Scientist: The target is an antibiotic biosynthesis monooxygenase from Pseudonocardia: MICAVVTYRVRPGREDEAVTLFGELTAASAQEPGCLTFRVHRSEEDPQEFLLYERYRDDAGLEAHRSSEHFTTLAVNGLFPLLESREPRLYRPLPDQRSQT

The starting binder is a nanobody, numbered sequentially along its chain: EVQLVESGGGLVQAGESLRLSCAASGSISNVLYVGWYRQPPGKQREGVAAILSSGIIIYAESVKGRFAISKANAKNTVYLQMNSLRPEDTAVYYCKVFTKKGSYWGQGTQVTVSS

Here is the predicted structure of the unmutated complex.
Amino acid sequence: MICAVVTYRVRPGREDEAVTLFGELTAASAQEPGCLTFRVHRSEEDPQEFLLYERYRDDAGLEAHRSSEHFTTLAVNGLFPLLESREPRLYRPLPDQRSQT
Amino acid sequence: EVQLVESGGGLVQAGESLRLSCAASGSISNVLYVGWYRQPPGKQREGVAAILSSGIIIYAESVKGRFAISKANAKNTVYLQMNSLRPEDTAVYYCKVFTKKGSYWGQGTQVTVSS
């Protein structure tokens, strides 16, 4: 499993358009067999800032997401022109973490 | 069962225009977006233009200002008007309907732009 935490900063005045695109990207990413979680959050303190929490089955799942036609359409061609910045950070779960339930 | 059929491809000279059409054989539910993709010779398929269900229109940077996507809902048809064509626009063009449950693709139409 690989976790991506991605901070997006959207240009002023483009936030509503970005929210629409984030919703469509979420719906499309949920169809990927290797995408386990895809959730978008908006900062309580900065209306321009969004945080994406993503989990992929493995490195192949992450690669399939980044190379997908819907990522190219919705993220690369749609969202990225609306941004001031984008900062992805990758994480892996620590060993021996088990669900309490 | 829905089928997508592209038409309007062909051979043209640089600077000329073509209009591609993509007709659907029936209604499709849960549509996220409808769009055009192209595969240049020896290259990966790339996005060209899309209309989202919200009405947002997206273009690849390389075609902005030259290509225009539109749709006629009464005809279940999506169009791609391609103006000021260049040799680098040479590709097989595919239409795609992306839904919450998966994708529909056409078989593709060849566009060749000679200099």
């Amino acid at each position: 499993m690989i976790c991506a935490v991605v901070t997006y900063r959207v240009r002023p005045g483009r936030e509503d358009e970005a929210v629409t695109l984030f919703g469509e990207l979420t719906a499309a990413s949920a169809q990927e067999p290797g995408c386990l979680t895809f959730r978008v959050h908006r900062s309580e303190e900065d209306p321009q800032e969004f945080l994406l929490y993503e989990r992929y089955r493995d490195d192949a799942g992450l690669e399939a997401h980044r190379s997908s036609e819907h990522f190219t359409t919705l993220a690369v061609n749609g969202l990225f022109p609306l941004l001031e910045s984008r900062e992805p950070r990758l994480y892996r779960p620590l060993p021996d973490q088990r669900s309490q339930t | 069962e829905v089928q997508l059929v592209e038409s309007g491809g062909g051979l043209v000279q640089a600077g000329e225009s073509l209009r591609l059409s993509c007709a659907a054989s029936g209604s499709i539910s849960n549509v996220l977006y409808v769009g055009w993709y192209r595969q240049p010779p020896g290259k990966q398929r790339e996005g060209v233009a899309a209309i989202l269900s919200s009405g947002i229109i997206i273009y690849a940077e390389s075609v902005k200002g030259r290509f225009a996507i539109s749709k006629a809902n009464a005809k279940n048809t999506v169009y791609l008007q391609m103006n000021s064509l260049r040799p680098e626009d040479t590709a097989v063009y595919y239409c795609k309907v992306f839904t919450k449950k998966g994708s529909y693709w056409g078989q593709g139409t060849q566009v060749t732009v000679s200099s």

Colleague: Every structure and outcome here is computed, not measured.

Scientist: In the first round, does histidine in place of the binder's Tyr33 impair binding?

Colleague: Yes, predicted binding is severely impaired. Tyr33, in CDR1, rests against the target's His70, Thr73 and Leu74, whereas histidine only grazes Glu24 and Leu74. The smaller, more polar ring probably cannot cover that helical patch. The starting design remains our reference, the best so far.

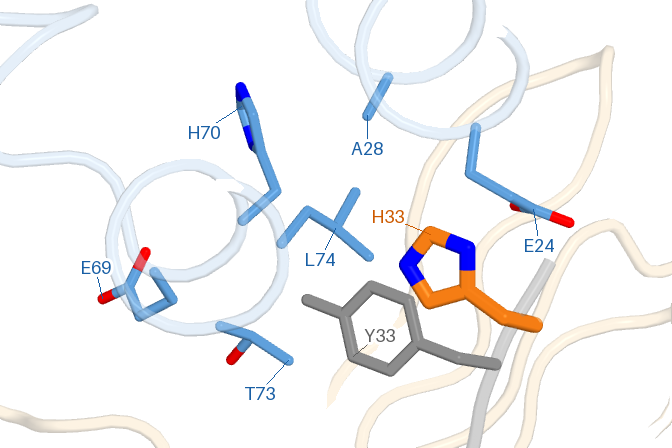
Histidine in place of Tyr33, with the old side chain gray, the new one orange and target residues, including His70, Thr73 and Leu74, blue. Only one of the repeated predictions is pictured each time, with dashes for its possible hydrogen bonds; the text counts only contacts that most of the models share.

Scientist: What is your best estimate for threonine in place of Leu52: stronger, weaker or preserved binding?

Colleague: Stronger, by this estimate, so it becomes the reference. Leucine at this CDR2 position presses against the target's Glu24 and Leu74, while threonine only brushes those two and Leu21. Lighter contact does not itself explain a gain, but a small polar residue may be a better neighbor for the charged glutamate.

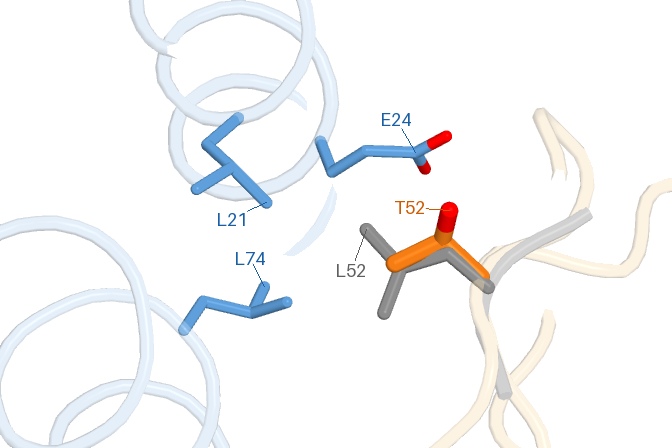
Threonine in place of Leu52, beside target Leu21, Glu24 and Leu74.

Scientist: Is serine in place of Lys101 predicted to improve on the reference?

Colleague: No, the two are roughly equal, and lysine stays. Either side chain at this CDR3 position only skims the target's Gln31, so the lysine's length and charge seem to contribute little.

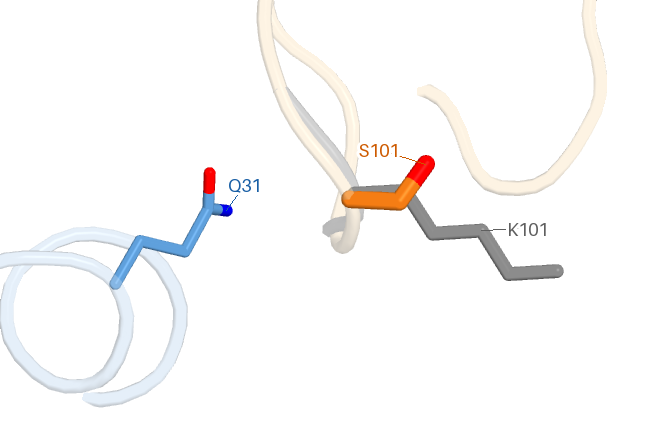
Serine in place of Lys101, near target Gln31.

Scientist: Can leucine in place of Tyr59 be regarded as beneficial?

Colleague: No, it is predicted to be inconsequential and is not kept. Both residues sit at the edge of the interface in CDR2, hardly reaching the target's Asn77. A salt bridge from the binder's framework Arg45 to target Glu69 disappears, at no evident cost.

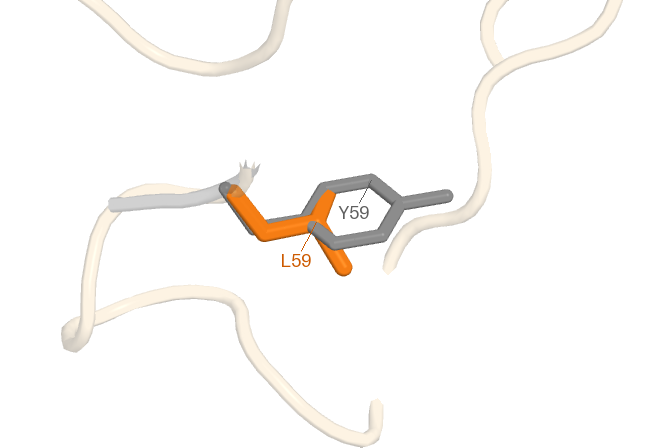
Leucine in place of Tyr59, with no target residue close enough to be drawn.

Scientist: With asparagine in place of Ser54, how does the binder compare with the reference?

Colleague: It is expected to bind comparably, so serine stays. This CDR2 serine lightly touches the target's Thr20 and Glu24, and the longer asparagine settles against Thr20. The binder's Arg45 again loses its salt bridge, and the changes bring no net advantage.

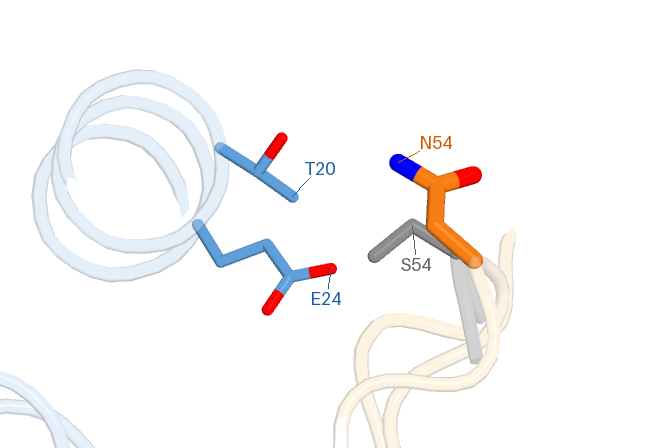
Asparagine in place of Ser54, near target Thr20 and Glu24.

Scientist: Does glutamine in place of Phe98 impair binding?

Colleague: No, it improves predicted binding, and we carry it forward. The phenylalanine, in CDR3, lies against the target's Ala28, Gln31 and His70. Glutamine keeps the Ala28 contact and hydrogen-bonds to Gln31, suggesting that a flexible amide suits this partly polar spot better than a ring. Elsewhere, the binder's Tyr37 gains a hydrogen bond to the backbone of target Glu69, while its Lys96 loses a salt bridge to that glutamate.

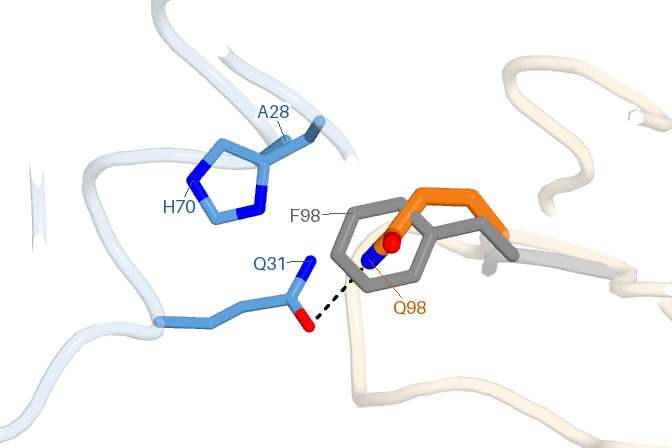
Glutamine in place of Phe98, beside target Ala28, Gln31 and His70.

Scientist: Would you estimate that arginine in place of Lys101 strengthens, weakens or preserves binding?

Colleague: Preserves it, by this estimate, and the reference is unchanged. Arginine keeps the positive charge and, like lysine, makes only glancing contact with the target's Gln31.

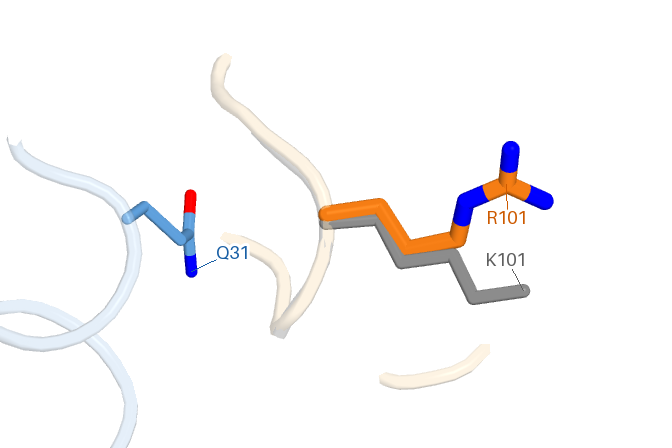
Arginine in place of Lys101, near target Gln31.

Scientist: Is a variant with tyrosine in place of both Leu32 and Thr52 predicted to be an improvement?

Colleague: No, a large step backward, and both mutations are dropped. In the reference, Leu32 of CDR1 nestles against the target's Glu24, Ala27 and Ala28, while Thr52 now sits against Glu24 and hydrogen-bonds to it. The variant cannot be placed reliably on the target. Two large rings may crowd that helix, but neither can be blamed individually.

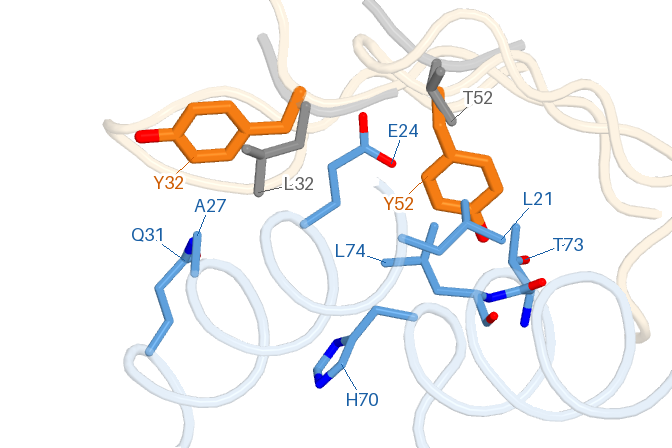
Tyrosine in place of Leu32 and Thr52, laid onto the earlier design's pose, near target residues including Glu24, Ala27 and Leu74.

Scientist: Can glycine in place of Tyr33 be considered beneficial?

Colleague: No, it is predicted to be highly detrimental, so tyrosine stays. Glycine has no side chain to cover the target's His70, Thr73 and Leu74, and no dependable binding arrangement emerges. Together with the histidine result, this suggests that the tyrosine anchors the interface.

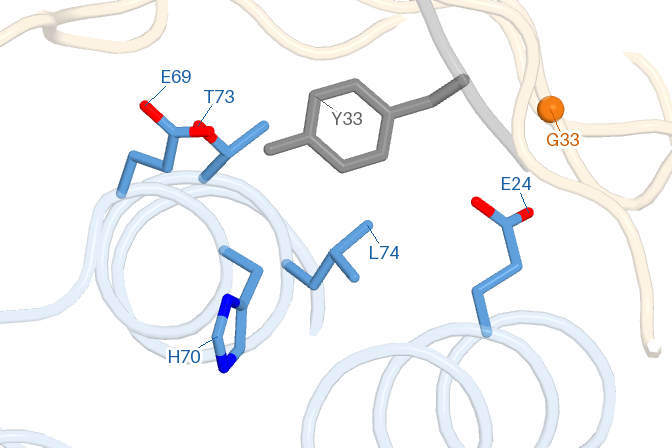
Glycine in place of Tyr33, near target residues including His70, Thr73 and Leu74.

Scientist: With leucine in place of Thr52, how does the binder compare?

Colleague: It is expected to bind worse than the reference, so threonine stays. Restoring leucine brings contact with the target's Leu74 but gives up the hydrogen bond to Glu24, and the binder's Ile56 loses its contact with target Leu21. Both directions of this swap favor threonine, plausibly because it is compact and offers the glutamate a hydroxyl.

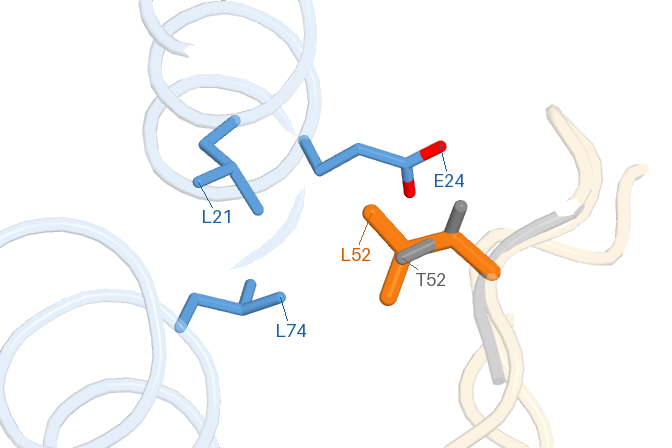
Leucine in place of Thr52, beside target Leu21, Glu24 and Leu74.

Scientist: Does isoleucine in place of Leu32, together with phenylalanine in place of Tyr59, impair binding?

Colleague: No, the pair improves predicted binding, and both enter the reference. Isoleucine meets the same target residues as leucine, Glu24, Ala27 and Ala28, and phenylalanine stays as marginal to Asn77 as tyrosine. Isoleucine's different branching might fit the small alanines more snugly, but the contacts do not explain the gain, and neither mutation can take sole credit.

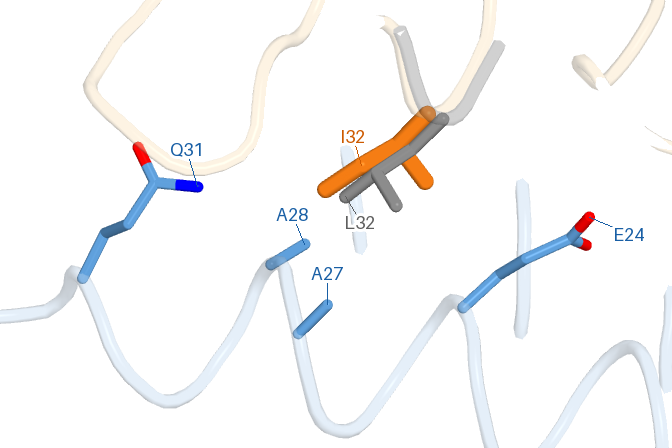
Isoleucine in place of Leu32, beside target Glu24, Ala27, Ala28 and Gln31.

Scientist: What is your estimate for leucine in place of Ile56: stronger, weaker or preserved?

Colleague: Preserved, by this estimate, and isoleucine is retained. Both isomers at this CDR2 position lie against the target's Glu17, Thr20 and Leu21, a patch that seems indifferent to where the side chain branches.

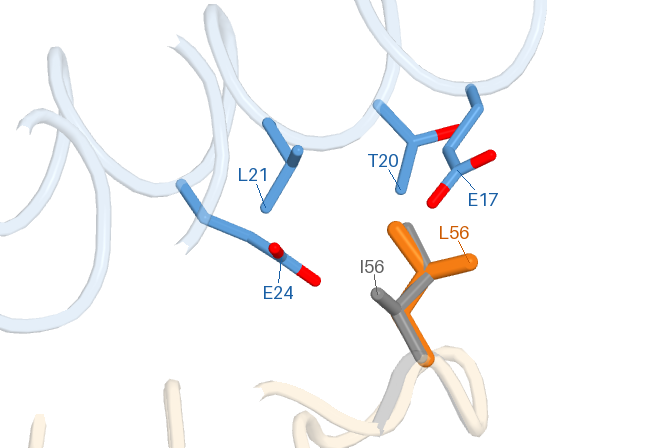
Leucine in place of Ile56, beside target Glu17, Thr20, Leu21 and Glu24.

Scientist: Is glutamine in place of Ile58, with threonine in place of Gly102, predicted to improve on the reference?

Colleague: No, it is a major step backward, and neither is kept. Glutamine in CDR2 still meets the target's Asn77 and Gly78, and threonine in CDR3 keeps glycine's backbone hydrogen bond to Gln31. The binder's Tyr33 even gains a hydrogen bond to the backbone of target His70. The contacts therefore leave the loss unexplained. Burying a polar amide or restricting the loop could each be costly.

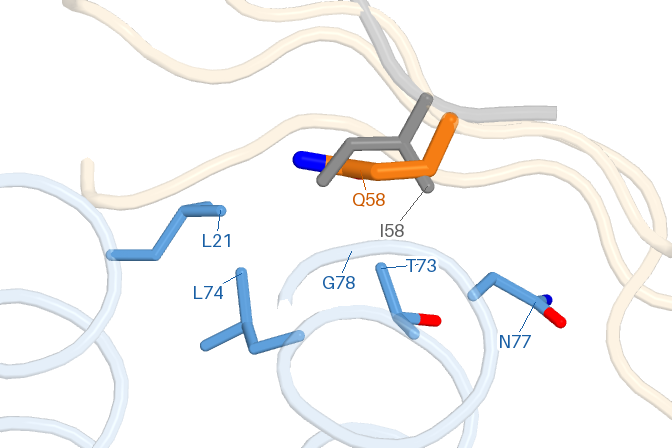
Glutamine in place of Ile58, near target residues including Leu74, Asn77 and Gly78.

Scientist: Can leucine in place of Gly102 be regarded as beneficial?

Colleague: No, the prediction makes it inconsequential, and glycine stays. The backbone hydrogen bond to the target's Gln31 gives way to a faint contact, apparently without penalty. That tolerance casts some suspicion on glutamine 58 in the previous round, although threonine, branching closer to the backbone, need not behave like leucine.

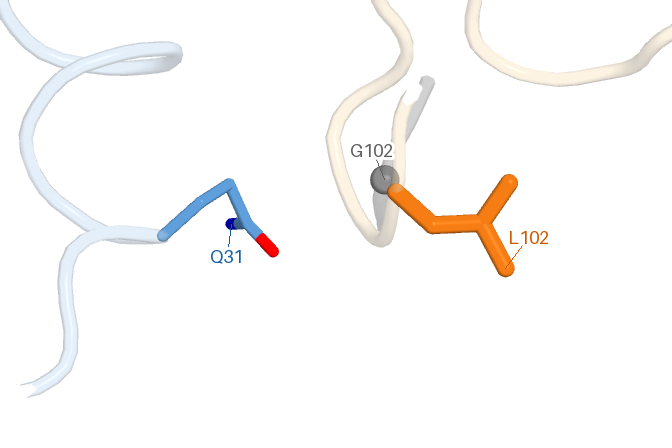
Leucine in place of Gly102, near target Gln31.

Scientist: With tryptophan in place of Ile32 and histidine in place of Phe59, how does the binder compare?

Colleague: It is expected to bind far worse than the reference, so both are discarded. Tryptophan keeps the target's Ala27 and Ala28 but trades Glu24 for Gln31, while histidine, like phenylalanine, scarcely reaches Asn77. The binder's Ser53 gains a hydrogen bond to Glu24. However, its Tyr37 and Arg45 lose their polar bonds to Glu69, and its Gln98 no longer rests against Ala28. The bulky ring may shift the whole binder, though this pairing does not isolate it.

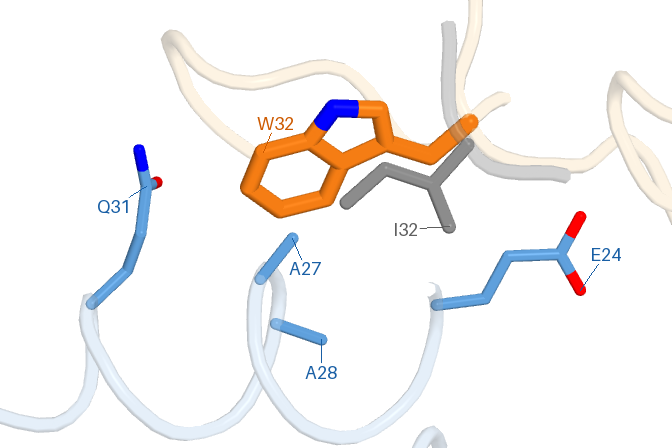
Tryptophan in place of Ile32, beside target Glu24, Ala27, Ala28 and Gln31.

Scientist: Does proline in place of Ile32 impair binding?

Colleague: Yes, predicted binding is greatly impaired, and isoleucine stays. Proline loses the target's two alanines and only grazes Glu24. The binder's Thr52 also lets go of Glu24, and its Tyr37 loses the hydrogen bond to Glu69's backbone. Proline's short ring and constrained backbone may both empty this spot and distort CDR1.

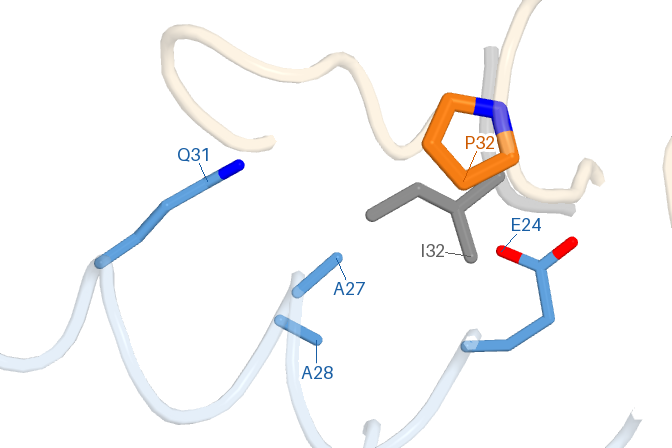
Proline in place of Ile32, near target Glu24, Ala27, Ala28 and Gln31.

Scientist: Would you estimate that isoleucine in place of Gln98 strengthens, weakens or preserves binding?

Colleague: Weakens it sharply, by this estimate, so glutamine remains. In the current reference, glutamine's close contact is with the target's Ala28, whereas isoleucine only brushes Ala28, Gln31 and His70. The binder also loses the backbone hydrogen bonds linking Lys100 to target Gln31 and Tyr37 to target Glu69, along with Lys96's contact with Glu69. A branched, nonpolar residue seems to seat CDR3 poorly.

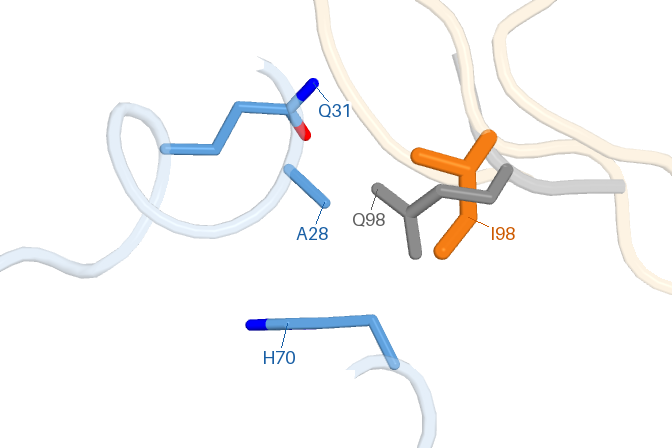
Isoleucine in place of Gln98, near target Ala28, Gln31 and His70.

Scientist: In the current reference, is serine in place of Lys101 predicted to be an improvement?

Colleague: No, roughly equal again, and lysine is kept. Both remain at the fringe of the target's Gln31, so the intervening mutations have not made this position sensitive.

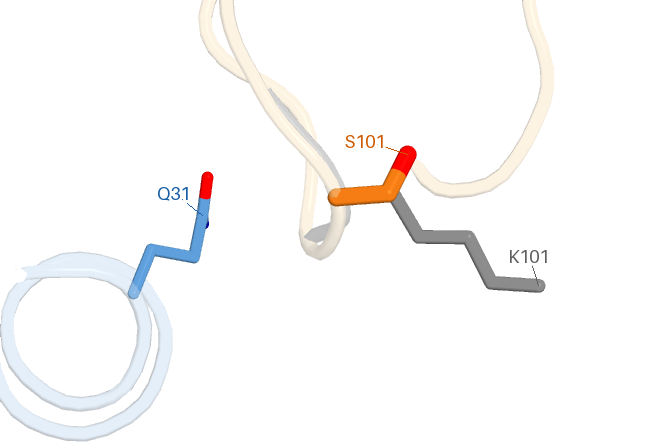
Serine in place of Lys101, near target Gln31.

Scientist: Can arginine in place of both Gln98 and Lys100 be considered beneficial?

Colleague: No, it is predicted to be strongly detrimental, and the reference stands. Arg98 keeps the contact with the target's Ala28, reaches His70, and hydrogen-bonds to Gln31, His70 and Ala28's backbone. Arg100, also in CDR3, retains lysine's backbone bond to Gln31. At target Glu69, the binder's Lys96 exchanges close packing for a salt bridge, and its Tyr37 loses the backbone hydrogen bond. Extra polar bonds evidently do not guarantee a better prediction. Burying a long charged side chain may be costly, but the two mutations cannot be separated.

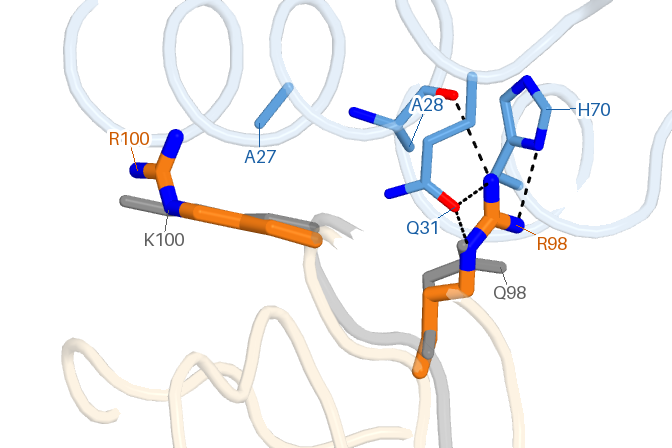
Arginine in place of Gln98 and Lys100, near target Ala27, Ala28, Gln31 and His70.

Scientist: Which design comes out best overall?

Colleague: The one with isoleucine in place of Leu32, threonine in place of Leu52, phenylalanine in place of Tyr59 and glutamine in place of Phe98. It is predicted to bind far better than the starting design, with a confidently modelled interface.

Its sequence is: EVQLVESGGGLVQAGESLRLSCAASGSISNVIYVGWYRQPPGKQREGVAAITSSGIIIFAESVKGRFAISKANAKNTVYLQMNSLRPEDTAVYYCKVQTKKGSYWGQGTQVTVSS

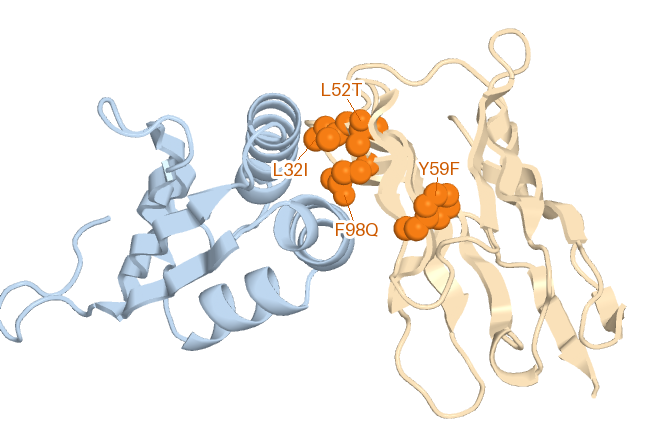
The whole final complex, with the target pale blue, the binder pale orange and the side chains that differ from the start as orange spheres.

Scientist: What does this target want from a binder?

Colleague: The predictions favor a close fit to its helical surface. On the binder, that means tyrosine at 33 to cover target His70, Thr73 and Leu74, and a medium aliphatic residue at 32 against Ala27 and Ala28. They favor small, polar threonine at 52 beside target Glu24, and neutral, flexible glutamine at 98 beside Ala28. Isoleucine or leucine serves at 56, and isoleucine is the safer choice at 58.

In the final model, the binder's CDR3 backbone hydrogen-bonds to target Gln31, while its Tyr37, Arg45, Lys96 and Trp105 gather around target Glu69, though those four are never varied. Binder positions 54, 59, 101 and 102 tolerate the single mutations tried.

The predictions disfavor shrinking Tyr33, proline at 32, leucine at 52, and isoleucine or phenylalanine at 98. Large rings at 32 or 52, glutamine at 58 and arginine at 98 also warrant caution, although each appears only alongside another mutation.